# Substitutions in a minibinder against a Streptomyces DUF5133 protein

The target was a DUF5133 domain-containing protein from Streptomyces.

Target sequence, possibly a single domain: MLLPDRNTVDRLLRHYRAQERTVLARPCDLSARRRFEDTAYTLCVLMGERSARAAVRAAERYVTGNRAPARPTLEGLPGA

Starting binder sequence: SPPLSEKNRIILVIAKLIIRFMRRYGKATKEALKALKEFMEAVKSGDKEKIRKSFEELEKVLEGNEDVPDVLDIIRSLINQD

A model of the two together, with the target as the first chain:
Amino acid sequence: MLLPDRNTVDRLLRHYRAQERTVLARPCDLSARRRFEDTAYTLCVLMGERSARAAVRAAERYVTGNRAPARPTLEGLPGA
Amino acid sequence: SPPLSEKNRIILVIAKLIIRFMRRYGKATKEALKALKEFMEAVKSGDKEKIRKSFEELEKVLEGNEDVPDVLDIIRSLINQD
Repeated sequence: MLLPDRNTVDRLLRHYRAQERTVLARPCDLSARRRFEDTAYTLCVLMGERSARAAVRAAERYVTGNRAPARPTLEGLPGA
Repeated sequence: SPPLSEKNRIILVIAKLIIRFMRRYGKATKEALKALKEFMEAVKSGDKEKIRKSFEELEKVLEGNEDVPDVLDIIRSLINQD
């Protein structure tokens, strides 16, 4: 069984992309930056990746291509 | 004691995000940390009813906390998968 649910990953990925746009539009908004970083961290944990870039790629493949992600993990992440 | 199911292992990994975000936003109250501890203990026990009840209590304690809702949604989805 692939966990988590694909619709949940898709919503999280959409939140990530929207937050990225907000941060770019308002670079001095620390609250927006913090939410973006927290969404990126959640994606890393959920997809089992150590960087946001890798986590986003894994999420995109999972949502569209049925490729199984790595196991969810906190390993190697800040504050783990 | 029985080994954790992979689903319950994943729930525990994701639940630790709640600790991180509560601390980051200054909302790690004694009530919230207690509710989270009880939820994580229930997940370790594997008892589905204890897991459901403790998660409902955790949701109540965190109600109105916009900074964790994605994580709660993820956990809820995992709990509802048989």

All structures and effects on binding described here were computed, and none was measured experimentally.

## Step 1: Phe21Glu and Ser77Leu

Two binder residues were replaced: Phe21 in helix 1, which rested against target Asp38, and Ser77 in helix 4, which grazed target Asp5 and Thr8. Predicted affinity decreased sharply relative to the start, which remained the current lead. No reliable bound pose emerged. Repulsion between Glu21 and target Asp38 was a plausible cause, although the two substitutions were not separated.

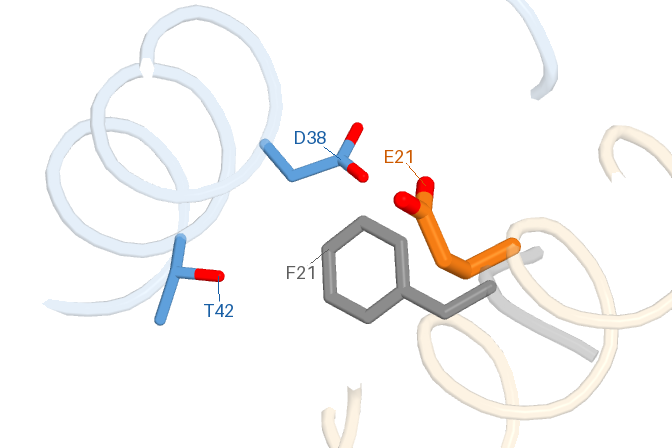
Phe21Glu laid onto the earlier pose near target Asp38 and Thr42, with the old side chain in gray, the new one in orange and target residues in blue. Throughout, dashed lines are the polar contacts of just the one model drawn; a bond that most other predictions lack is treated as absent in the text.

## Step 2: Asp70Pro

Proline replaced Asp70 in helix 4, which contacted target Leu12 and hydrogen-bonded to target His15. The variant matched the current lead in silico and was not kept. Pro70 retained the Leu12 contact without the hydrogen bond, suggesting that this bond was dispensable or offset by new contacts elsewhere with target Leu2 and Pro4.

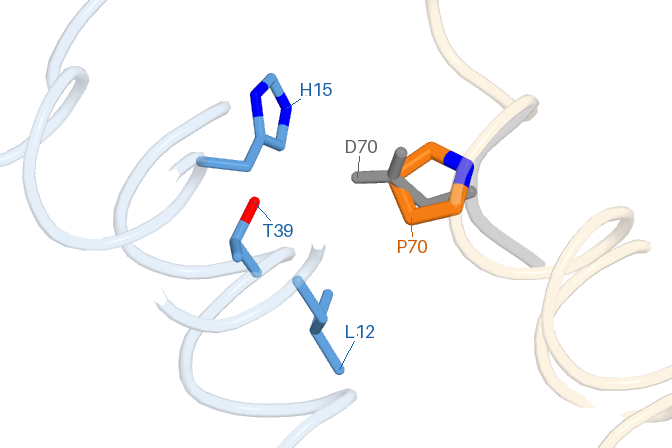
Asp70Pro beside target Leu12, His15 and Thr39.

## Step 3: Arg24Lys

Binder Arg24, changed here to lysine, formed salt bridges from helix 1 to target Glu37 and Asp38 while lying against the like-charged target Arg34. The substitution was expected to reduce affinity greatly and was discarded. The complex could not be modelled with confidence. Since lysine preserved the charge, the site probably depended on arginine's reach or its broad, hydrogen-bonding guanidinium group.

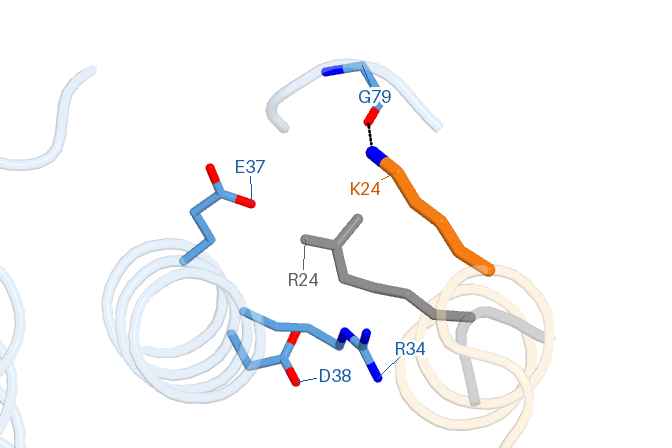
Arg24Lys with target Arg34, Glu37, Asp38 and Gly79.

## Step 4: Arg20Ile and Arg24Asn

This step replaced two helix 1 arginines: Arg20, which lay against target Tyr41 and hydrogen-bonded to the backbone of target Pro78, and the salt-bridging Arg24. The variant underperformed badly in silico and was dropped. It had no dependable pose. Losing Arg24 may have sufficed, given step 3, so the cost of Arg20Ile remained unknown.

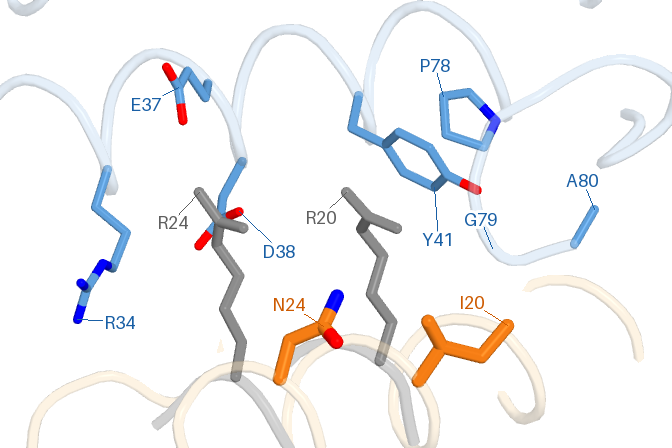
Arg20Ile and Arg24Asn laid onto the earlier pose near target Glu37, Asp38, Tyr41 and Pro78.

## Step 5: Leu17Gln

Glutamine replaced Leu17 in helix 1, which nestled against target Tyr41, Thr42 and Val45. A large decrease in predicted affinity followed, and leucine was retained. The binder could no longer be placed reliably, possibly because a polar amide was poorly suited to this largely nonpolar patch.

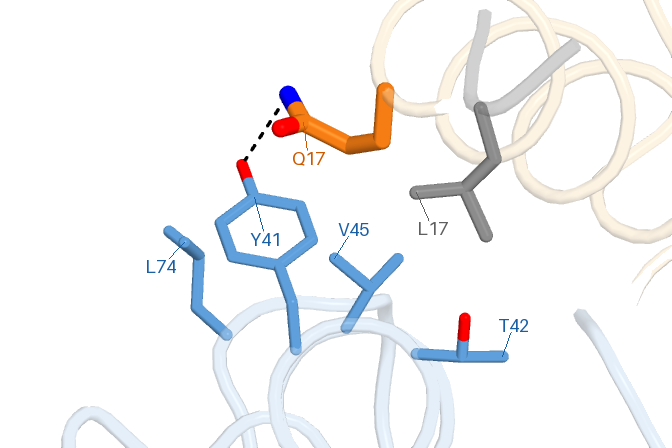
Leu17Gln among target Tyr41, Thr42, Val45 and Leu74.

## Step 6: Phe21Asn

Binder Phe21, whose ring lay over target Asp38, was changed to asparagine. Predicted affinity fell steeply, leaving the current lead in place. No convincing pose was obtained. As asparagine is neutral, the result suggested that losing side-chain bulk here was costly even without charge repulsion.

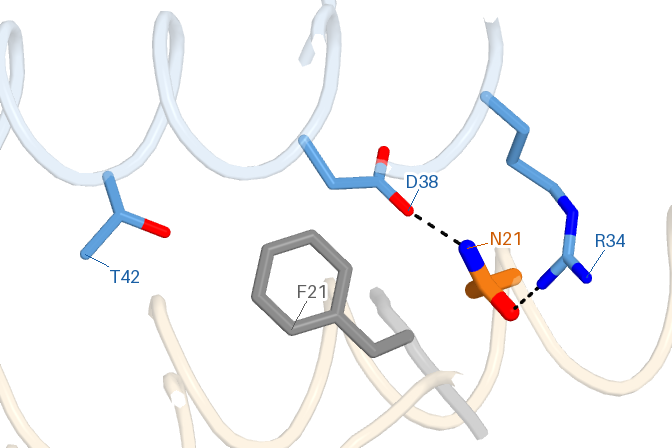
Phe21Asn near target Arg34, Asp38 and Thr42.

## Step 7: Ile10Asn and Ile14Phe

Two helix 1 isoleucines were substituted: Ile10, which touched target Pro72, and Ile14, which touched target Leu46. The variant outperformed the start by a wide margin in silico and became the current lead.

Asn10 kept the Pro72 contact and hydrogen-bonded to the backbone of target Leu2, while Phe14 spanned target Val45, Leu46 and Pro72. Binder Phe21 also reached target Tyr41, and binder Ser77 and Leu78 met target Pro4. The larger ring may have filled a nonpolar space between a target helix and loop, but this step alone could not divide the credit between the substitutions.

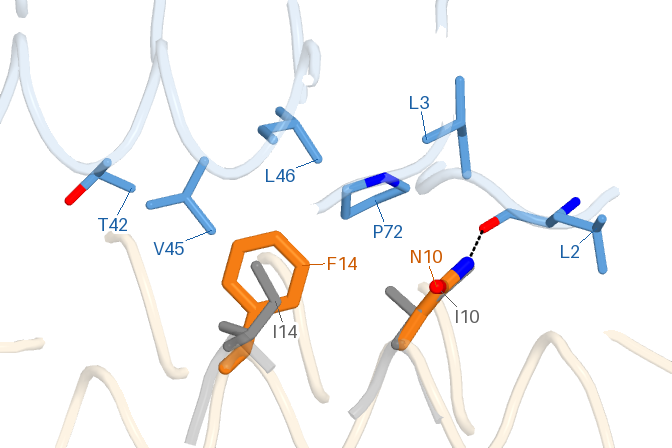
Ile10Asn and Ile14Phe with target Leu2, Val45, Leu46 and Pro72.

## Step 8: Leu17Arg

Arginine was placed at binder position 17, where leucine contacted target Tyr41, Thr42 and Val45. This was expected to reduce affinity severely and was not adopted. Arg17 touched Tyr41 and hydrogen-bonded to Thr42 but lost Val45, and binder Glu6 lost its salt bridge to target Arg71. Together with Leu17Gln, this pointed to a need for nonpolar packing that a hydrogen bond could not replace.

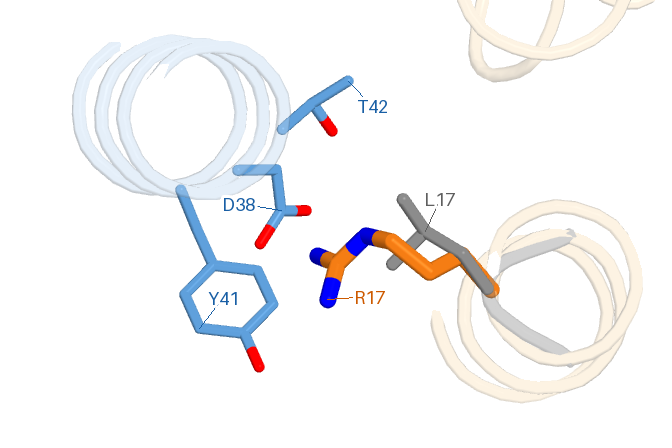
Leu17Arg near target Asp38, Tyr41 and Thr42, with the old binder laid onto the new pose.

## Step 9: Phe21Arg

Binder Phe21, now against target Asp38 and Tyr41, was changed to arginine. Predicted affinity was essentially unchanged, and phenylalanine stayed. Arg21 lay along Asp38 and hydrogen-bonded to its backbone and to target Thr42, although binder Arg24 lost its salt bridge to Asp38. Unlike the shorter glutamate and asparagine, arginine may have been large enough to stand in for the ring.

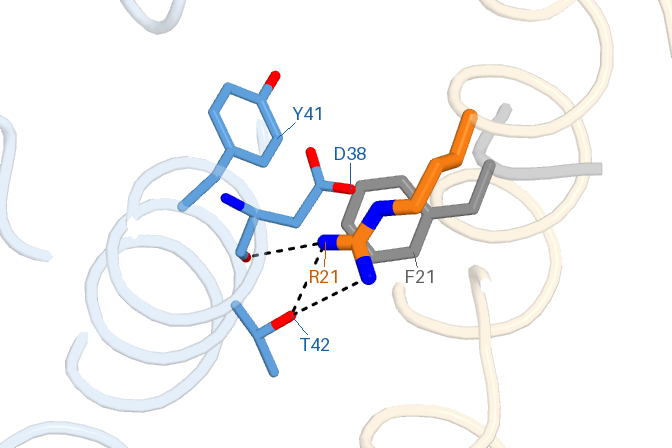
Phe21Arg beside target Asp38, Tyr41 and Thr42.

## Step 10: Phe14Ile

Binder Phe14, in contact with target Val45, Leu46 and Pro72, was returned to isoleucine while Asn10 remained. The variant fell far short of the current lead in silico and was set aside. Ile14 only brushed target Thr8 and Thr42, and the binder shifted position. This isolated Phe14 as important in this background, probably as a nonpolar anchor, while leaving open whether Asn10 helped.

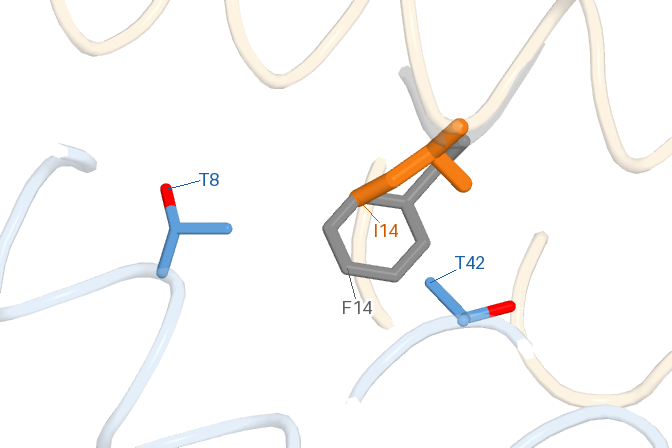
Phe14Ile near target Thr8 and Thr42, with the old binder laid onto the new pose.

## Step 11: Arg9Ile

Isoleucine replaced Arg9 in helix 1, which lay against the like-charged target Arg71 and hydrogen-bonded to the backbone of target Pro72. The two designs performed comparably in silico, so Arg9 was kept. Ile9 made no persistent target contact. Relief of charge repulsion may have balanced the lost interactions.

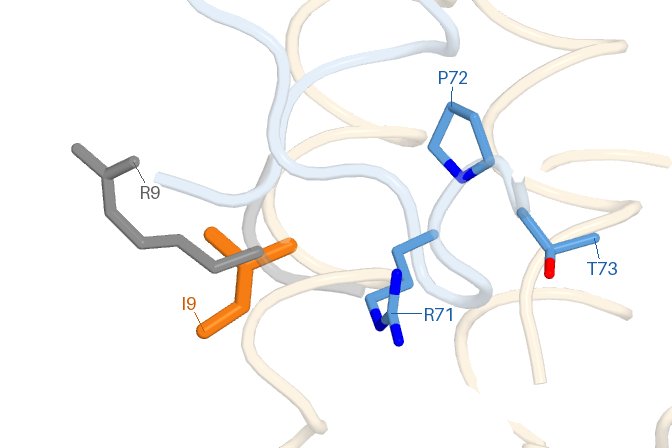
Arg9Ile with target Arg71, Pro72 and Thr73.

## Step 12: Ser77Ala

Binder Ser77, changed to alanine, touched target Pro4 and Thr8 and hydrogen-bonded to the backbone and side chain of target Asp5. Predicted affinity held steady, and the substitution was not carried forward. Ala77 preserved only the packing, suggesting that the hydroxyl's bonds offered little net advantage over bonds to water.

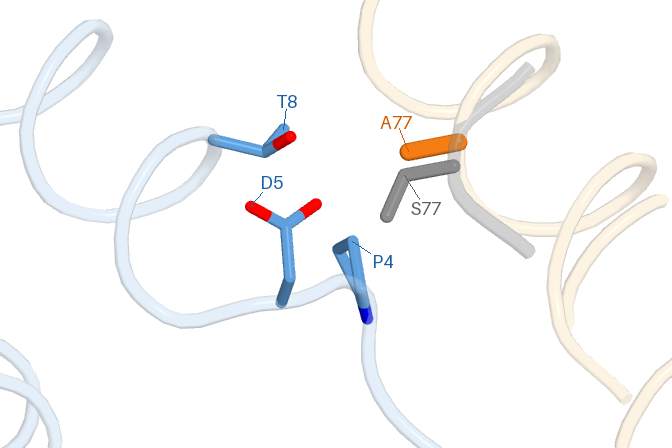
Ser77Ala beside target Pro4, Asp5 and Thr8.

## Step 13: Gln81Met

Methionine replaced Gln81, a residue in the binder's terminal loop that hydrogen-bonded to the backbone of target Leu3. No appreciable change in affinity was predicted, and the current lead stood. Met81 rested against Leu3 instead, apparently trading a polar contact for a nonpolar one of similar value.

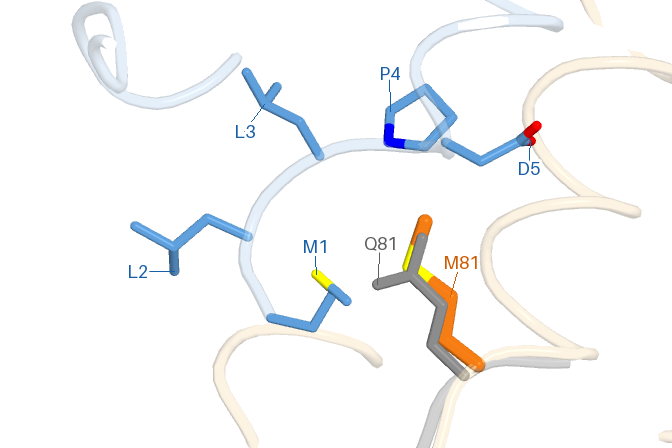
Gln81Met alongside target Met1 through Asp5.

## Step 14: Phe14Gln and Asp73Leu

This step replaced binder Phe14, seated on target Val45, Leu46 and Pro72, and Asp73 in helix 4, which formed a salt bridge with target Arg11. Predicted affinity decreased, and neither substitution was kept. Gln14 made only glancing contact with target Thr42, Val45 and Leu46, while Leu73 lay against target Thr8 and Arg11. Loss of the ring was a likely cause in view of step 10, but the missing salt bridge could also have contributed.

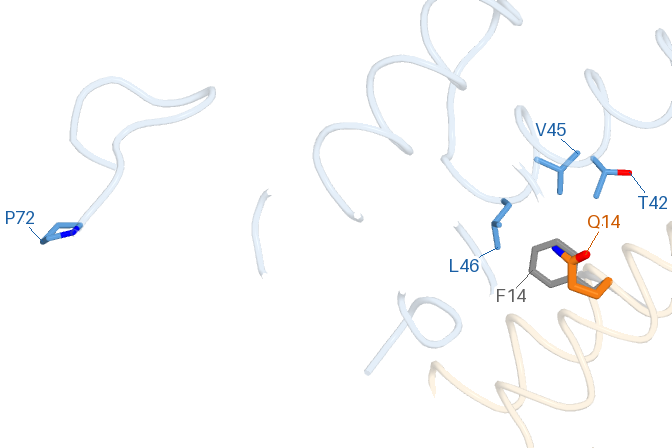
Phe14Gln among target Thr42, Val45, Leu46 and Pro72.

## Step 15: Val71Arg

Val71 in binder helix 4, which scarcely reached target Thr42, became arginine. The variant was level with the current lead in silico and was not retained. Arg71 contacted and hydrogen-bonded to Thr42, a gain perhaps cancelled as binder Arg20 and Ile74 lost their packing against target Tyr41 and Leu46, respectively.

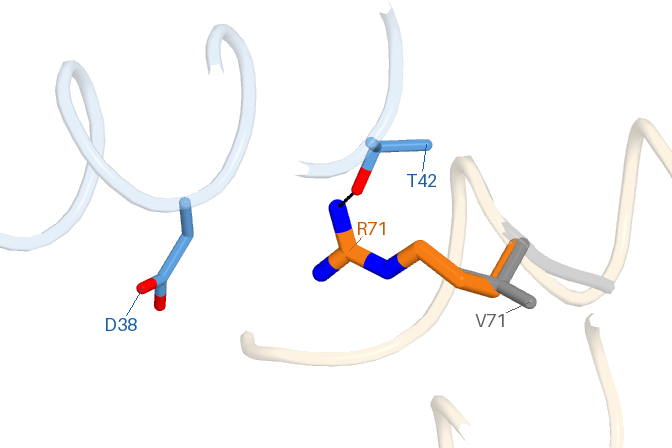
Val71Arg near target Asp38 and Thr42.

## Step 16: Leu78Tyr

Tyrosine replaced Leu78 in helix 4, which contacted target Leu3 and Pro4. The substitution was expected to enhance affinity and entered the current lead. Tyr78 lay against target Leu2 and Pro4, and binder Glu6 gained a hydrogen bond to the Leu2 backbone. The broader ring probably fitted the target's N-terminal loop better.

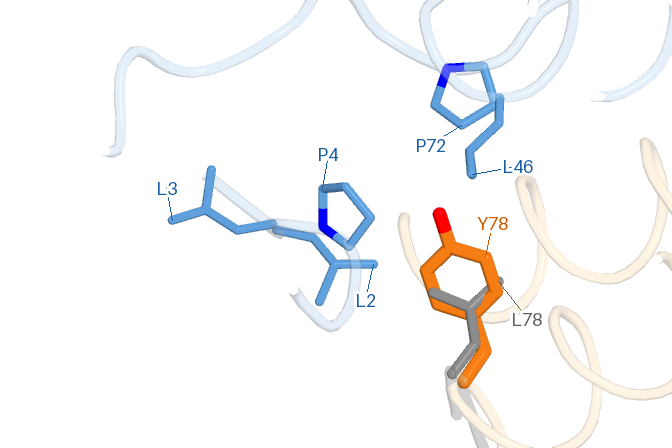
Leu78Tyr with target Leu2, Leu3, Pro4, Leu46 and Pro72.

## Step 17: Ile74Asn

Binder Ile74, which met target Leu46 from helix 4, was changed to asparagine. The variant underperformed heavily in silico, so isoleucine remained. Asn74 touched target Thr8 instead, and binder Glu6 and Gln81 lost their hydrogen bonds to the target's N-terminal backbone. Removing nonpolar contact with Leu46 may have loosened this whole region.

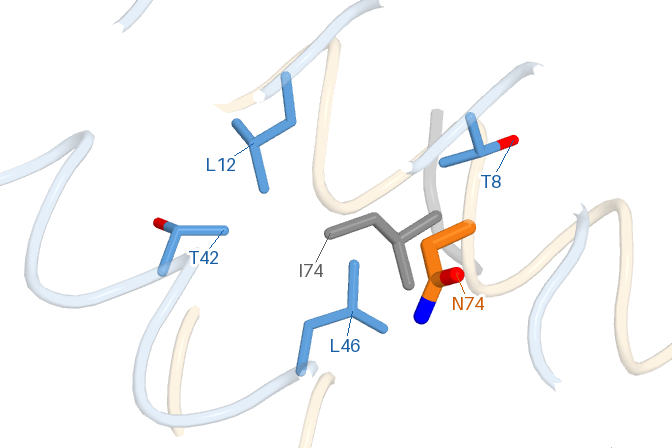
Ile74Asn among target Thr8, Leu12, Thr42 and Leu46.

## Step 18: Glu38Asp

Binder Glu38 in helix 2, which had no lasting target contact, was shortened to aspartate. Predicted affinity stayed about the same, and glutamate was kept. The new side chain also made no steady contact, consistent with a conservative change away from the interface.

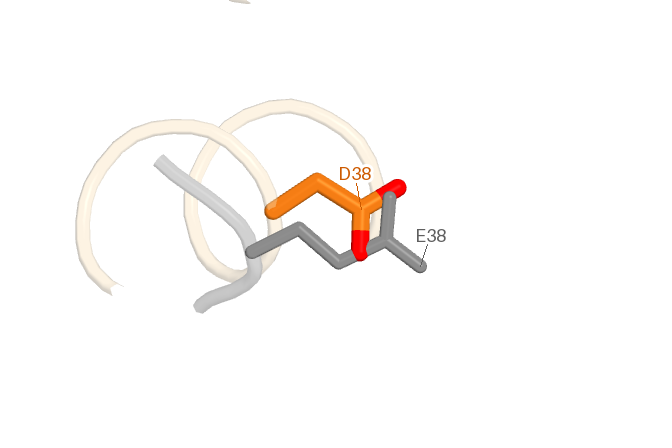
Binder Glu38Asp, with no target residue near enough to be drawn.

## Step 19: Tyr25Ala

Alanine replaced Tyr25 in helix 1, which touched and hydrogen-bonded to target Asp38. Predicted affinity increased, making this variant the current lead. Ala25 only skimmed target Arg34, but binder Arg24 gained packing against Asp38 and binder Asp67 formed a salt bridge with Arg34, while binder Leu17 lost contact with target Thr42. Removing the bulky ring may have let the charged groups settle closer together.

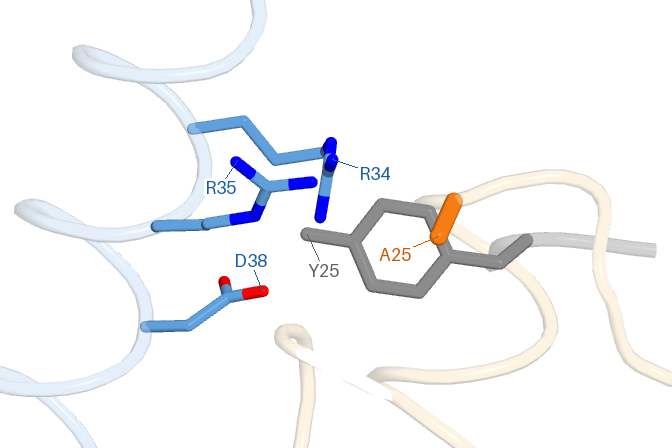
Tyr25Ala near target Arg34, Arg35 and Asp38.

## Combined substitutions: Ile10Asn, Ile14Phe, Tyr25Ala and Leu78Tyr

The best design overall carried these four substitutions and far outperformed the start in silico, with a confidently modelled interface.

Final binder sequence: SPPLSEKNRNILVFAKLIIRFMRRAGKATKEALKALKEFMEAVKSGDKEKIRKSFEELEKVLEGNEDVPDVLDIIRSYINQD

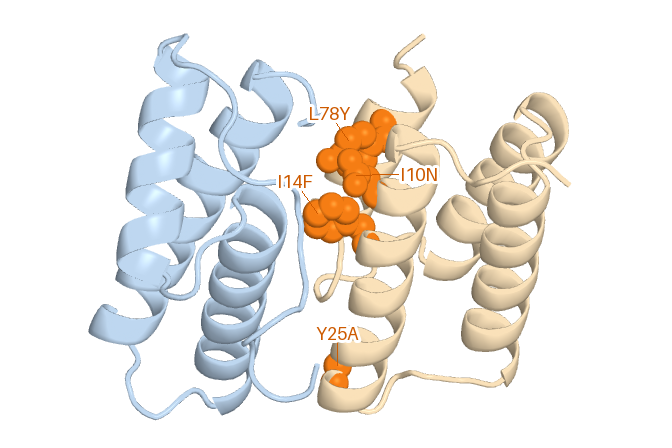
The whole final complex, with the target in pale blue, the binder in pale orange and side chains that differ from the start as orange spheres.

The predictions favored a nonpolar core over target Tyr41, Val45, Leu46 and Pro72, supplied by an aromatic ring at binder position 14 and aliphatic side chains at 17 and 74. Near target Glu37 and Asp38, they favored arginine at binder position 24, a large residue such as phenylalanine or arginine at 21, and alanine over tyrosine at 25. Along the target's N-terminal loop, tyrosine was preferred to leucine at binder position 78. Binder Asn10 and Arg20 hydrogen-bonded to the target backbone, but their individual value was not established.

Binder positions 9, 70, 71, 77 and 81 tolerated the single substitutions tried, and trading hydrogen bonds there made little difference to predicted affinity. The changes to avoid, according to the predictions, were polar residues at 17 or 74, loss of the ring at 14, short polar or acidic residues at 21, and replacement of Arg24, even by lysine.